# Shaping a minibinder for cyclic pyranopterin monophosphate synthase

Let's begin with an aspartate. It sits on a helix of our target, cyclic pyranopterin monophosphate synthase, where it places a negative charge just ahead of a stretch rich in alanine and valine.

Here is the target: MELTHFNEEGRARMVEVTEKQETVRTAVAAGEITMRPETLELILDKKVAKGDVLAVAQVAGIMAAKKTGDLIPMCHPLNLTGVDISFTIKVPDTIEAKAKVTCVGKTGVEMEALTAVSVTLLTIYDMVKAVEKGMVIKNIRLLEKTGGKSGDYRREE

And here is our starting minibinder, 67 residues long: GERTVDFPADTTPEQVQEAQREAGMSPAELGELSFSARPDRLTMHVPADIDDETLAALRRYAERLRR

Modelled complex:
Amino acid sequence: MELTHFNEEGRARMVEVTEKQETVRTAVAAGEITMRPETLELILDKKVAKGDVLAVAQVAGIMAAKKTGDLIPMCHPLNLTGVDISFTIKVPDTIEAKAKVTCVGKTGVEMEALTAVSVTLLTIYDMVKAVEKGMVIKNIRLLEKTGGKSGDYRREE
Amino acid sequence: GERTVDFPADTTPEQVQEAQREAGMSPAELGELSFSARPDRLTMHVPADIDDETLAALRRYAERLRR
């Protein structure tokens, strides 16, 4: 004799809750800002009047990742467990920013990573625009994501 | 371990810039920074060869931001 409708509904409900349990989710995004080689030298030599461009941009990107739910209307606000932002200098004229974002949740964090990179690069532009207005932000893209039900993503380059 | 400075989680870019200025960070030290955020803190990762007085100044600034 099978248990009543309550027992199966209770078990089905517990399984559904278990299937919706939070997982560790990670996303890595990257983007670039290009400029004249002379402008890049000013940034690296810390000769820009507004201060340490790269450090300020990293902090701005971290703040933006935390605020993505306020900026992207369809994004659910998330409690991020990590945001890490780094740069690669591509000689002679390019700074690449990368953001790795981690969360425990039911949705991925690719928008948080993309937003972090975007604001990092916008902050570089804003601090340096008195020197060069012609800088180009480009190639903002997702590099990888993990922890989703559909499997991992990794960009081939 | 790693040489780090922990700031409050809600530290702003302007506050980081002020901390660096008050500490007198050299261009070499500034160029090797990275940042990571956790729910309760913003961590600045400083170069392993950072001057001890500079590191102490950064930490004093971070402490002043706490209530």
């Amino acid at each position: 004799m099978e248990l009543t409708h309550f027992n199966e509904e209770g078990r089905a409900r517990m399984v559904e809750v278990t299937e919706k349990q939070e997982t560790v989710r990670t996303a890595v995004a990257a983007g670039e800002i290009t400029m004249r080689p002379e402008t890049l030298e000013l940034i690296l030599d810390k000769k820009v009047a507004k201060g340490d461009v790269l450090a300020v941009a990293q902090v701005a990107g971290i703040m933006a990742a935390k605020k993505t739910g306020d900026l992207i209307p369809m994004c659910h606000p998330l409690n991020l467990t990590g945001v890490d932002i780094s740069f690669t200098i591509k000689v002679p004229d390019t700074i690449e920013a990368k953001a790795k974002v981690t969360c425990v949740g039911k949705t991925g964090v690719e928008m948080e990573a993309l937003t972090a990179v975007s604001v990092t690069l916008l902050t570089i532009y804003d601090m340096v625009k008195a020197v060069e207005k012609g800088m180009v932000i480009k190639n903002i893209r997702l590099l990888e994501k993990t922890g989703g039900k559909s499997g991992d993503y990794r960009r081939e380059e | 371990g790693e040489r780090t400075v922990d700031f409050p989680a809600d530290t702003t870019p302007e506050q980081v810039q002020e901390a660096q200025r008050e500490a007198g960070m050299s261009p070499a030290e500034l160029g090797e920074l990275s940042f990571s955020a956790r729910p309760d803190r913003l961590t600045m990762h400083v170069p392993a060869d950072i001057d001890d007085e500079t590191l102490a100044a950064l930490r004093r600034y971070a402490e002043r931001l706490r209530r």

Every structure is computed, and every verdict on binding is a prediction drawn from a modelled interface, with nothing measured. Each candidate makes one or more replacements in the best design so far. At the outset, that is the starting binder, which cannot be placed reliably on the target.

## 1. p.Val16Ile

Variant p.Val16Ile is predicted to preserve affinity. Where the starting design has no reliable contacts, this first-helix isoleucine rests against target Val59. The extra carbon brings no clear advantage, so we keep valine.

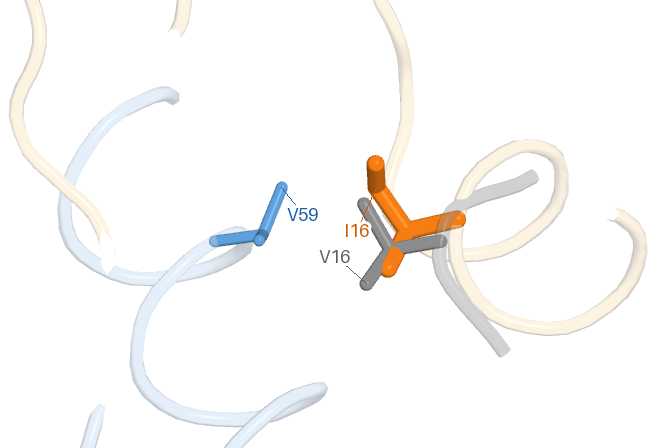
Replacement p.Val16Ile beside target Val59, with the old side chain gray, the new one orange and the target blue. Each close-up shows one of several predicted models, with close polar atoms joined by dashes; only those that persist from model to model count as bonds in the text.

## 2. p.Phe35Leu

After p.Phe35Leu, the binder is expected to lose affinity relative to the best design so far. Its second strand trades an aromatic ring for a smaller, branched side chain. Neither version settles on the target, so contacts cannot explain the loss. Phenylalanine stays.

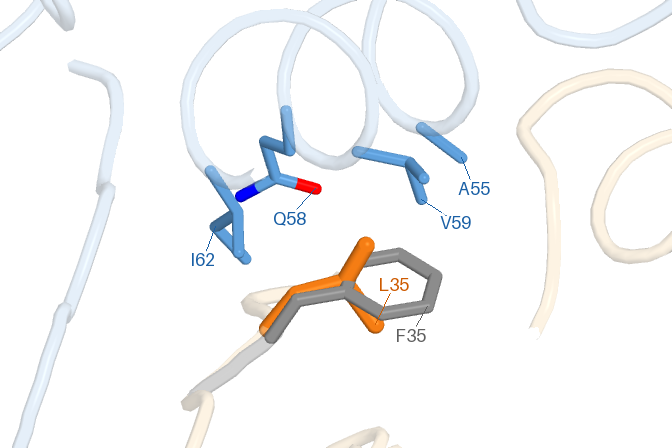
Replacement p.Phe35Leu with target Ala55, Gln58, Val59 and Ile62.

## 3. p.Pro13Lys + p.Gln17Phe + p.Ala37Leu

Once p.Pro13Lys + p.Gln17Phe + p.Ala37Leu is made, the predicted interaction is undermined. Two side chains grow in the binder's first helix and one in its second strand. With no trustworthy pose before or after, we cannot single out a cause, and all three are dropped.

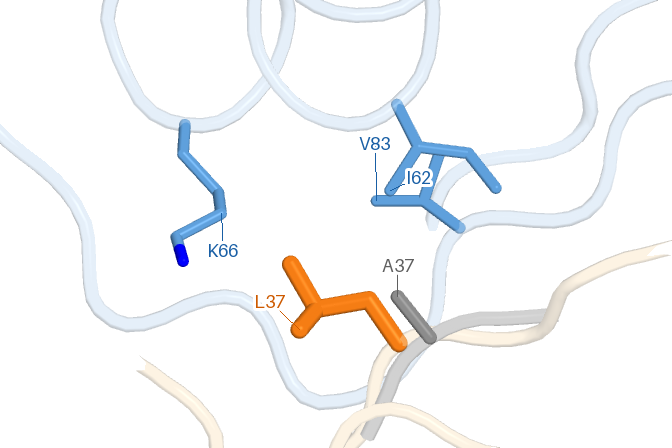
Replacement p.Ala37Leu with target Ile62, Lys66 and Val83.

## 4. p.Leu30Trp

Variant p.Leu30Trp is computed to be affinity-preserving. The leucine, in the binder's second helix, has no defined partners, while tryptophan lays its broad ring against target Gly51 and Asp52. That contact yields no evident gain, and leucine remains.

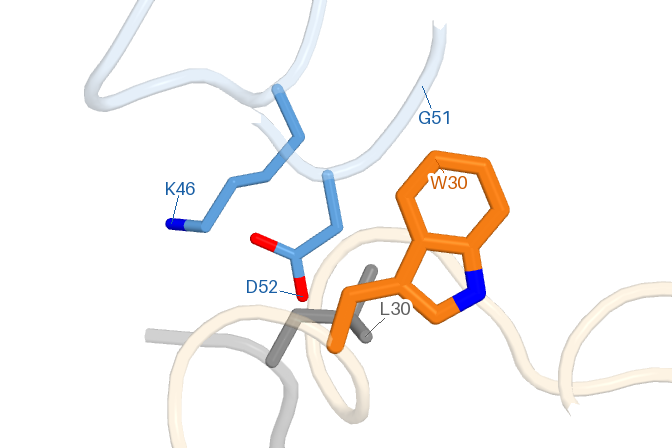
Replacement p.Leu30Trp with target Lys46, Gly51 and Asp52.

## 5. p.Leu30Ile

After p.Leu30Ile, we expect a loss in affinity. The binder still lacks a dependable placement, leaving no contacts to compare. Isoleucine branches close to the backbone and may suit this helix less well, but that is conjecture. We stay with the starting design.

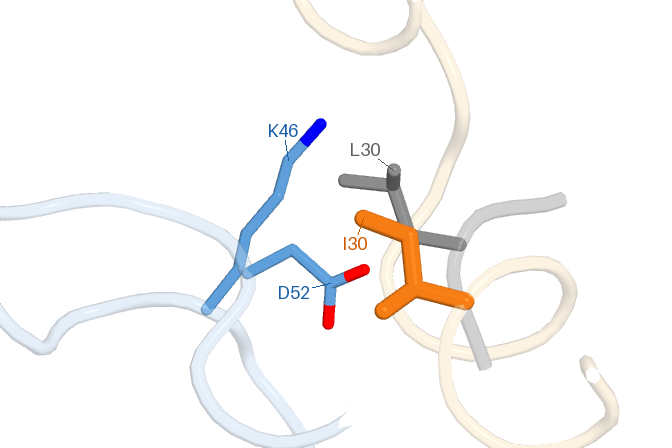
Replacement p.Leu30Ile with target Lys46 and Asp52.

## 6. p.Pro39Ala

Once p.Pro39Ala is made, the predicted interaction is preserved. A binder loop loses its rigid proline, whose contacts are undefined, and the alanine just grazes target Leu80 and Thr81. So light a touch probably adds little, and we retain proline.

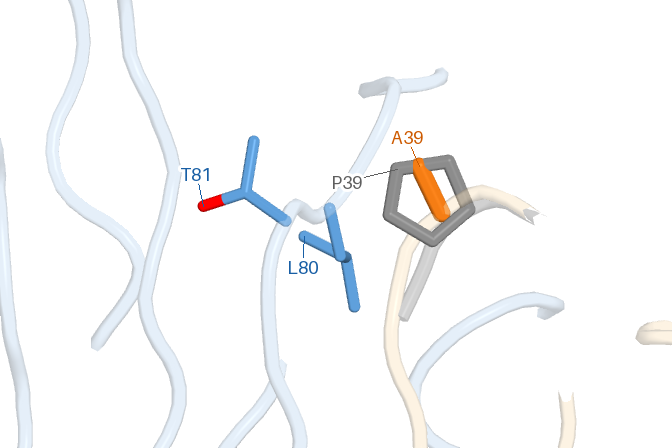
Replacement p.Pro39Ala with target Leu80 and Thr81.

## 7. p.Thr11Arg

Variant p.Thr11Arg is predicted to lower affinity. It puts a long, positive side chain in the loop before the binder's first helix. Both poses are uncertain, so the reason remains open. Threonine is kept.

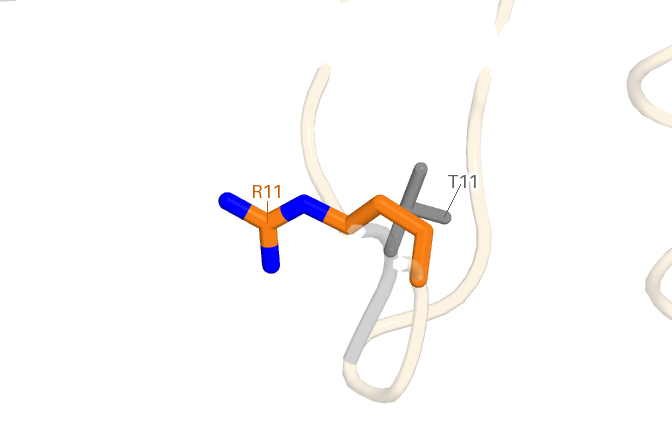
Replacement p.Thr11Arg, with the old binder laid onto the new pose and no target residue near enough to draw.

## 8. p.Gln20Met

After p.Gln20Met, the binder shows a predicted gain in affinity. We go from an uncertain placement to one where Met20, in the binder's first helix, lies against target Asp52 and Ala55. Methionine has roughly glutamine's reach without the polar amide, so it plausibly covers that alanine at a smaller cost in shed water. This becomes the best design so far.

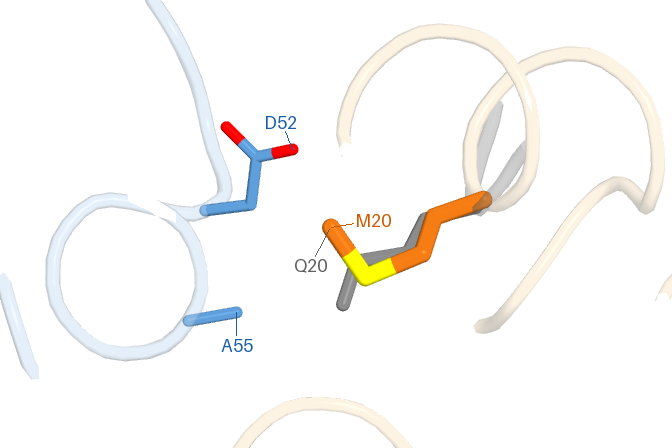
Replacement p.Gln20Met with target Asp52 and Ala55.

## 9. p.Ala28Glu + p.Leu30Arg + p.Gly31Gln

Once p.Ala28Glu + p.Leu30Arg + p.Gly31Gln is made, the predicted interaction is greatly strengthened. Let's walk along the binder's second helix. Its Ala28 has no lasting contact, whereas glutamate reaches target Lys46 and forms a salt bridge. Its Leu30 leans on target Lys46 and Asp52, whereas arginine pairs with the charge of Asp52. Its Gly31 only brushes target Lys46, whereas glutamine meets target Leu44 and Gly51 and hydrogen-bonds to the backbone of Asp45. Farther away, binder Thr12 gains contact with target Met63.

Matching the charges on this polar edge probably helps, though we cannot divide the credit. All three replacements go forward, together with binder Met20.

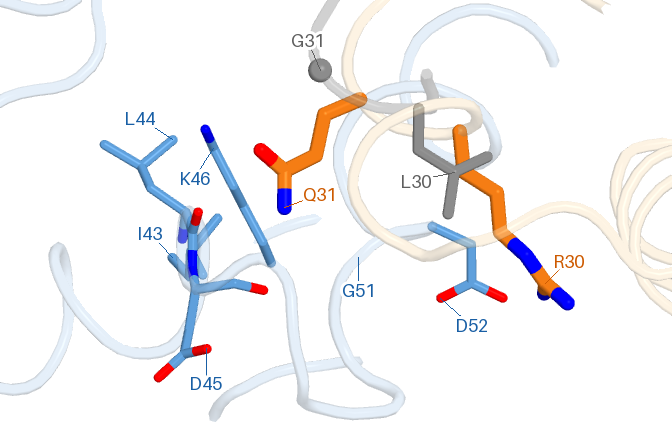
Replacements p.Leu30Arg + p.Gly31Gln with target Ile43, Leu44, Asp45, Lys46, Gly51 and Asp52.

## 10. p.Gln17His

Variant p.Gln17His is computed to lower affinity sharply. In the binder's first helix, glutamine does two jobs: it hydrogen-bonds to target Asp52 and lies against target Val56. Histidine keeps the bond but loses the packing, which suggests that a hydrogen bond alone is insufficient here. Glutamine stays.

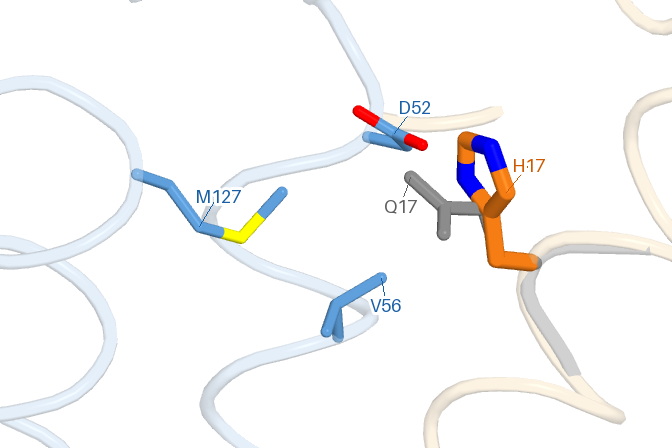
Replacement p.Gln17His with target Asp52, Val56 and Met127.

## 11. p.Pro13Leu

After p.Pro13Leu, we expect a large loss in affinity. The proline, early in the binder's first helix, nestles against target Val59, Ala60 and Met63. Leucine instead meets target Val56 and Val59. Notice how the change spreads: binder Thr12 leaves target Met63, binder Gln17 loses its bond to target Asp52, and binder Ala37 leaves target Ile62. The compact ring seems to seat the surrounding interface, and we keep it.

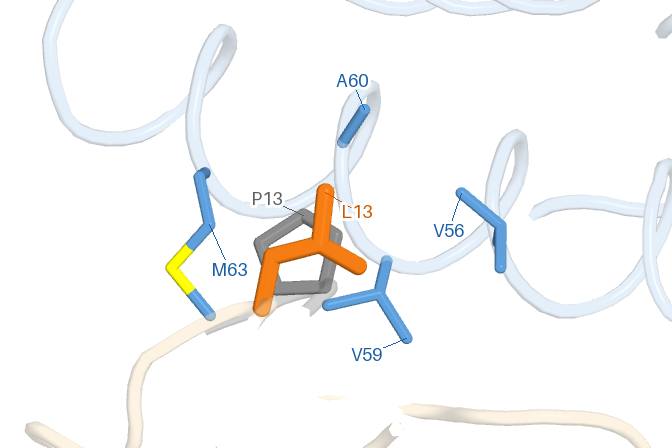
Replacement p.Pro13Leu with target Val56, Val59, Ala60 and Met63.

## 12. p.Gln17Asp

Once p.Gln17Asp is made, the modelled interaction is severely undermined. Aspartate retains glutamine's contact with target Val56, adds Gly51 and bonds to the backbone of Asp52, but it also sets its negative charge beside that target aspartate. Meanwhile, binder Arg30 comes up against target Lys46, another meeting of like charges.

Binder Ala9 loses its backbone hydrogen bond to target Lys66, and binder Thr12 and Gln31 part from target Met63 and Gly51, respectively. Repulsion may be shifting the whole pose. The candidate is set aside.

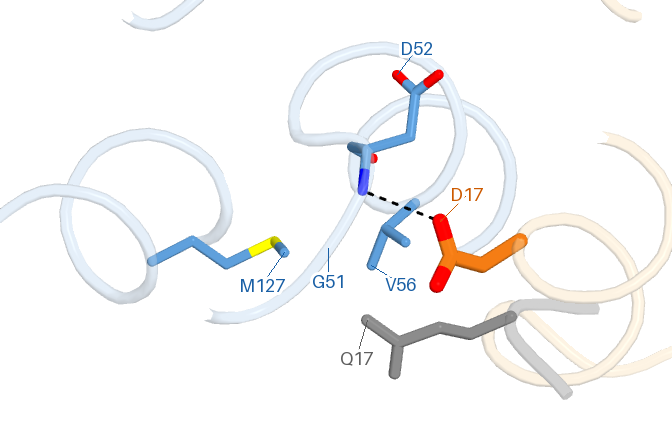
Replacement p.Gln17Asp with target Gly51, Asp52, Val56 and Met127.

## 13. p.Phe35Glu

Variant p.Phe35Glu is predicted to be strongly affinity-lowering. In the best design so far, binder Phe35 covers target Ala55, Gln58 and Val59, and its backbone hydrogen-bonds to that glutamine. With glutamate, no convincing pose remains. Burying a charge on this mostly nonpolar patch is probably costly, so the ring is retained.

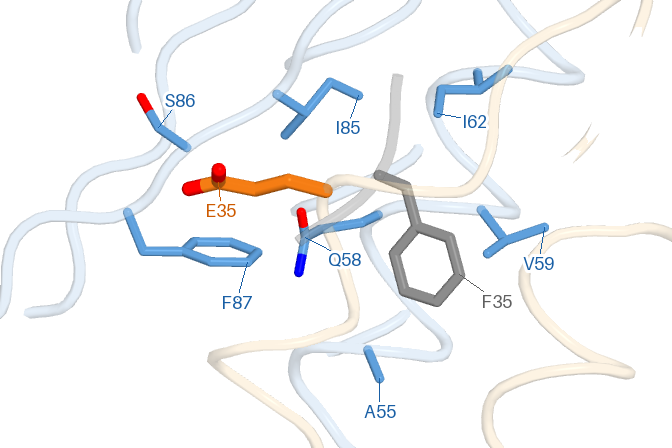
Variant p.Phe35Glu laid onto the earlier design's pose, with target residues including Ala55, Gln58, Val59 and Ile62.

## 14. p.Glu28Pro + p.Arg30Ser + p.Ala37Ile

After p.Glu28Pro + p.Arg30Ser + p.Ala37Ile, predicted affinity falls steeply, and the binder's placement becomes uncertain. We remove the side chains that form salt bridges with target Lys46 and Asp52, and put proline into a helix. We also add bulk where binder Ala37 fits against target Ile62 and Val83 and pairs with the Val83 backbone. Any of these could contribute, and none goes forward.

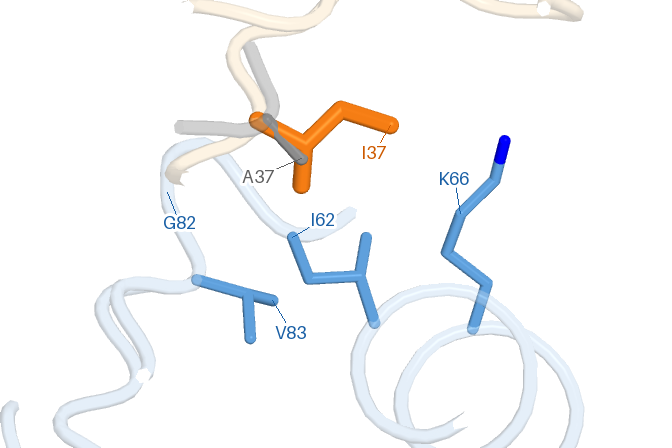
Replacement p.Ala37Ile with target Ile62, Lys66, Gly82 and Val83.

## 15. p.Gln31Arg

Once p.Gln31Arg is made, the predicted interaction weakens. Arginine still touches target Leu44, bonds to the backbone of Leu44 instead of Asp45, and even gains a salt bridge with Asp45. But it gives up glutamine's contact with target Gly51. A close fit may matter more here than an extra charge pair, and glutamine remains.

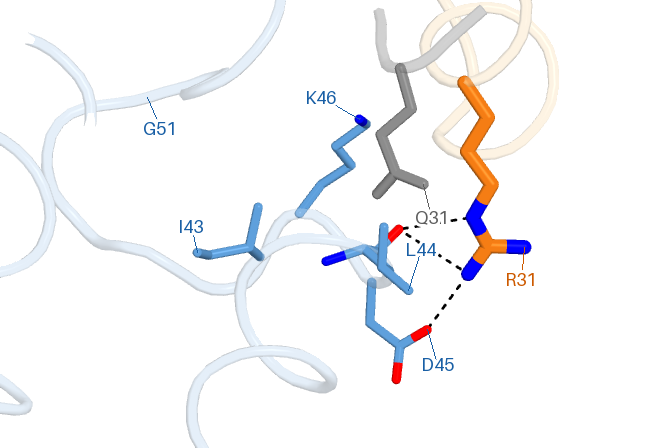
Replacement p.Gln31Arg with target Ile43, Leu44, Asp45, Lys46 and Gly51.

## 16. p.Phe35Lys

Variant p.Phe35Lys is computed to reduce affinity greatly. The ring's contacts with target Ala55, Gln58 and Val59 give way to an unresolved pose. Both charges now fare badly here, and leucine falls short in the starting design, so we infer a preference for a broad, nonpolar ring. We keep phenylalanine.

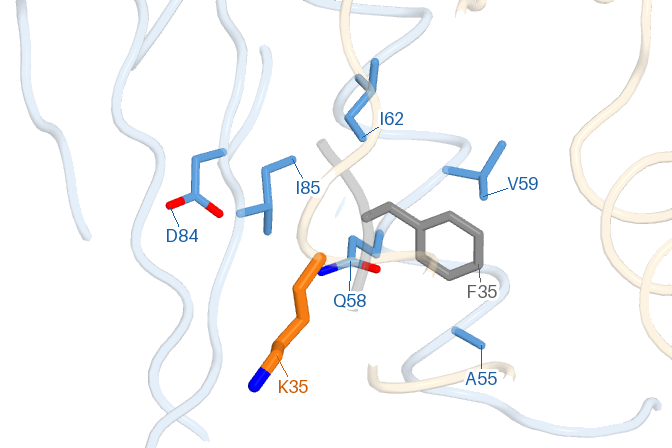
Replacement p.Phe35Lys with target Ala55, Gln58, Val59, Ile62, Asp84 and Ile85.

## 17. p.Pro27Asp

After p.Pro27Asp, the binder is expected to lose affinity. Proline, at the start of its second helix, lies along the target loop at Lys46, Lys47 and Val48. Aspartate touches target Gly51 instead, as binder Arg30 now does too, and forms no salt bridge with either lysine. The lost loop packing may account for the decline. Proline stays.

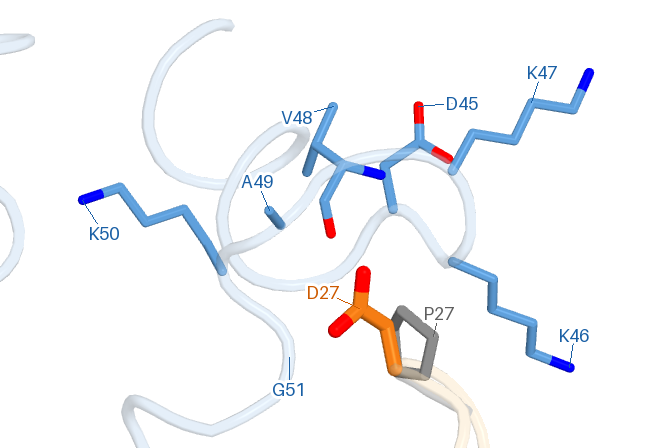
Replacement p.Pro27Asp with the target stretch from Asp45 through Gly51.

## 18. p.Ala37Gly

Once p.Ala37Gly is made, the predicted interaction is strengthened. The binder's second strand gives up alanine's packing against target Ile62 and Val83, while keeping its backbone-to-backbone hydrogen bond with Val83. The contacts alone do not explain a gain. Perhaps removing the methyl group lets the two backbones pair more comfortably. This becomes the best design so far.

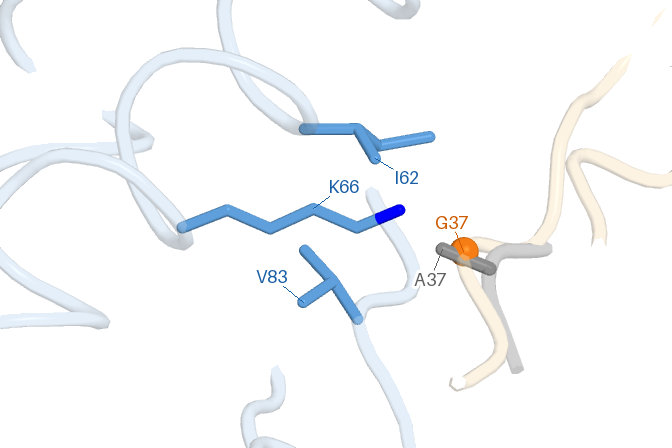
Replacement p.Ala37Gly with target Ile62, Lys66 and Val83.

## 19. p.Ser26Thr

Variant p.Ser26Thr is predicted to preserve affinity. In the loop before the binder's second helix, neither serine nor threonine makes a persistent target contact, which probably explains the indifference. We keep serine.

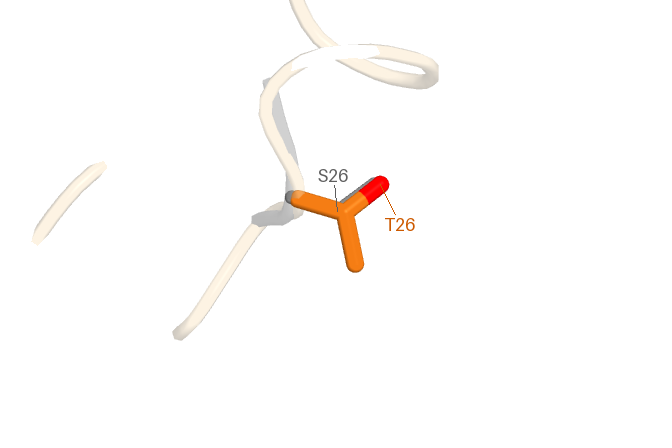
Replacement p.Ser26Thr, with no target residue near enough to draw.

## What this target asks of a binder

The best design overall is candidate 18, carrying p.Gln20Met + p.Ala28Glu + p.Leu30Arg + p.Gly31Gln + p.Ala37Gly. Its predicted binding is far better than the starting binder's, and its interface is modelled with confidence.

Here is its sequence: GERTVDFPADTTPEQVQEAMREAGMSPEERQELSFSGRPDRLTMHVPADIDDETLAALRRYAERLRR

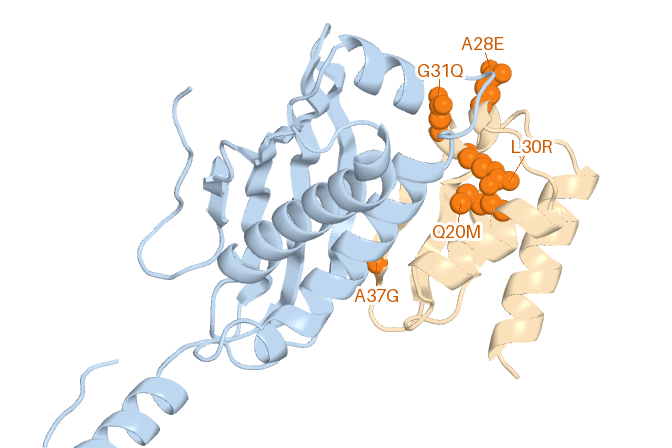
The whole final complex, with the target pale blue, the binder pale orange and side chains that differ from the start as orange spheres.

So what should we take away? Along the target helix from Ala55 to Met63, the predictions favor well-fitted nonpolar side chains: on the binder, a compact proline at 13, valine or isoleucine at 16, methionine at 20 and an aromatic phenylalanine at 35. Binder Thr12, Leu33 and Leu42 extend that cover.

Around our opening aspartate, target Asp52, they favor polar partners that also pack. Binder Gln17 offers it a hydrogen bond while resting on target Val56. Binder Glu28, Arg30 and Gln31 are favored as a set: an acid for target Lys46, a base for target Asp52, and a neutral amide that, in the final model, bonds to the backbone of target Ile43 and Leu44. Nearby, proline is preferred to aspartate at binder position 27.

At the target's strand, they favor glycine at binder position 37, pairing backbone to backbone with target Val83, while binder Ser36 and Arg38 engage target Asp84.

The predictions steer us away from a charge or leucine at binder position 35, leucine at 13, histidine or aspartate at 17, and arginine at 31. They favor adding polar contacts only where the existing packing survives.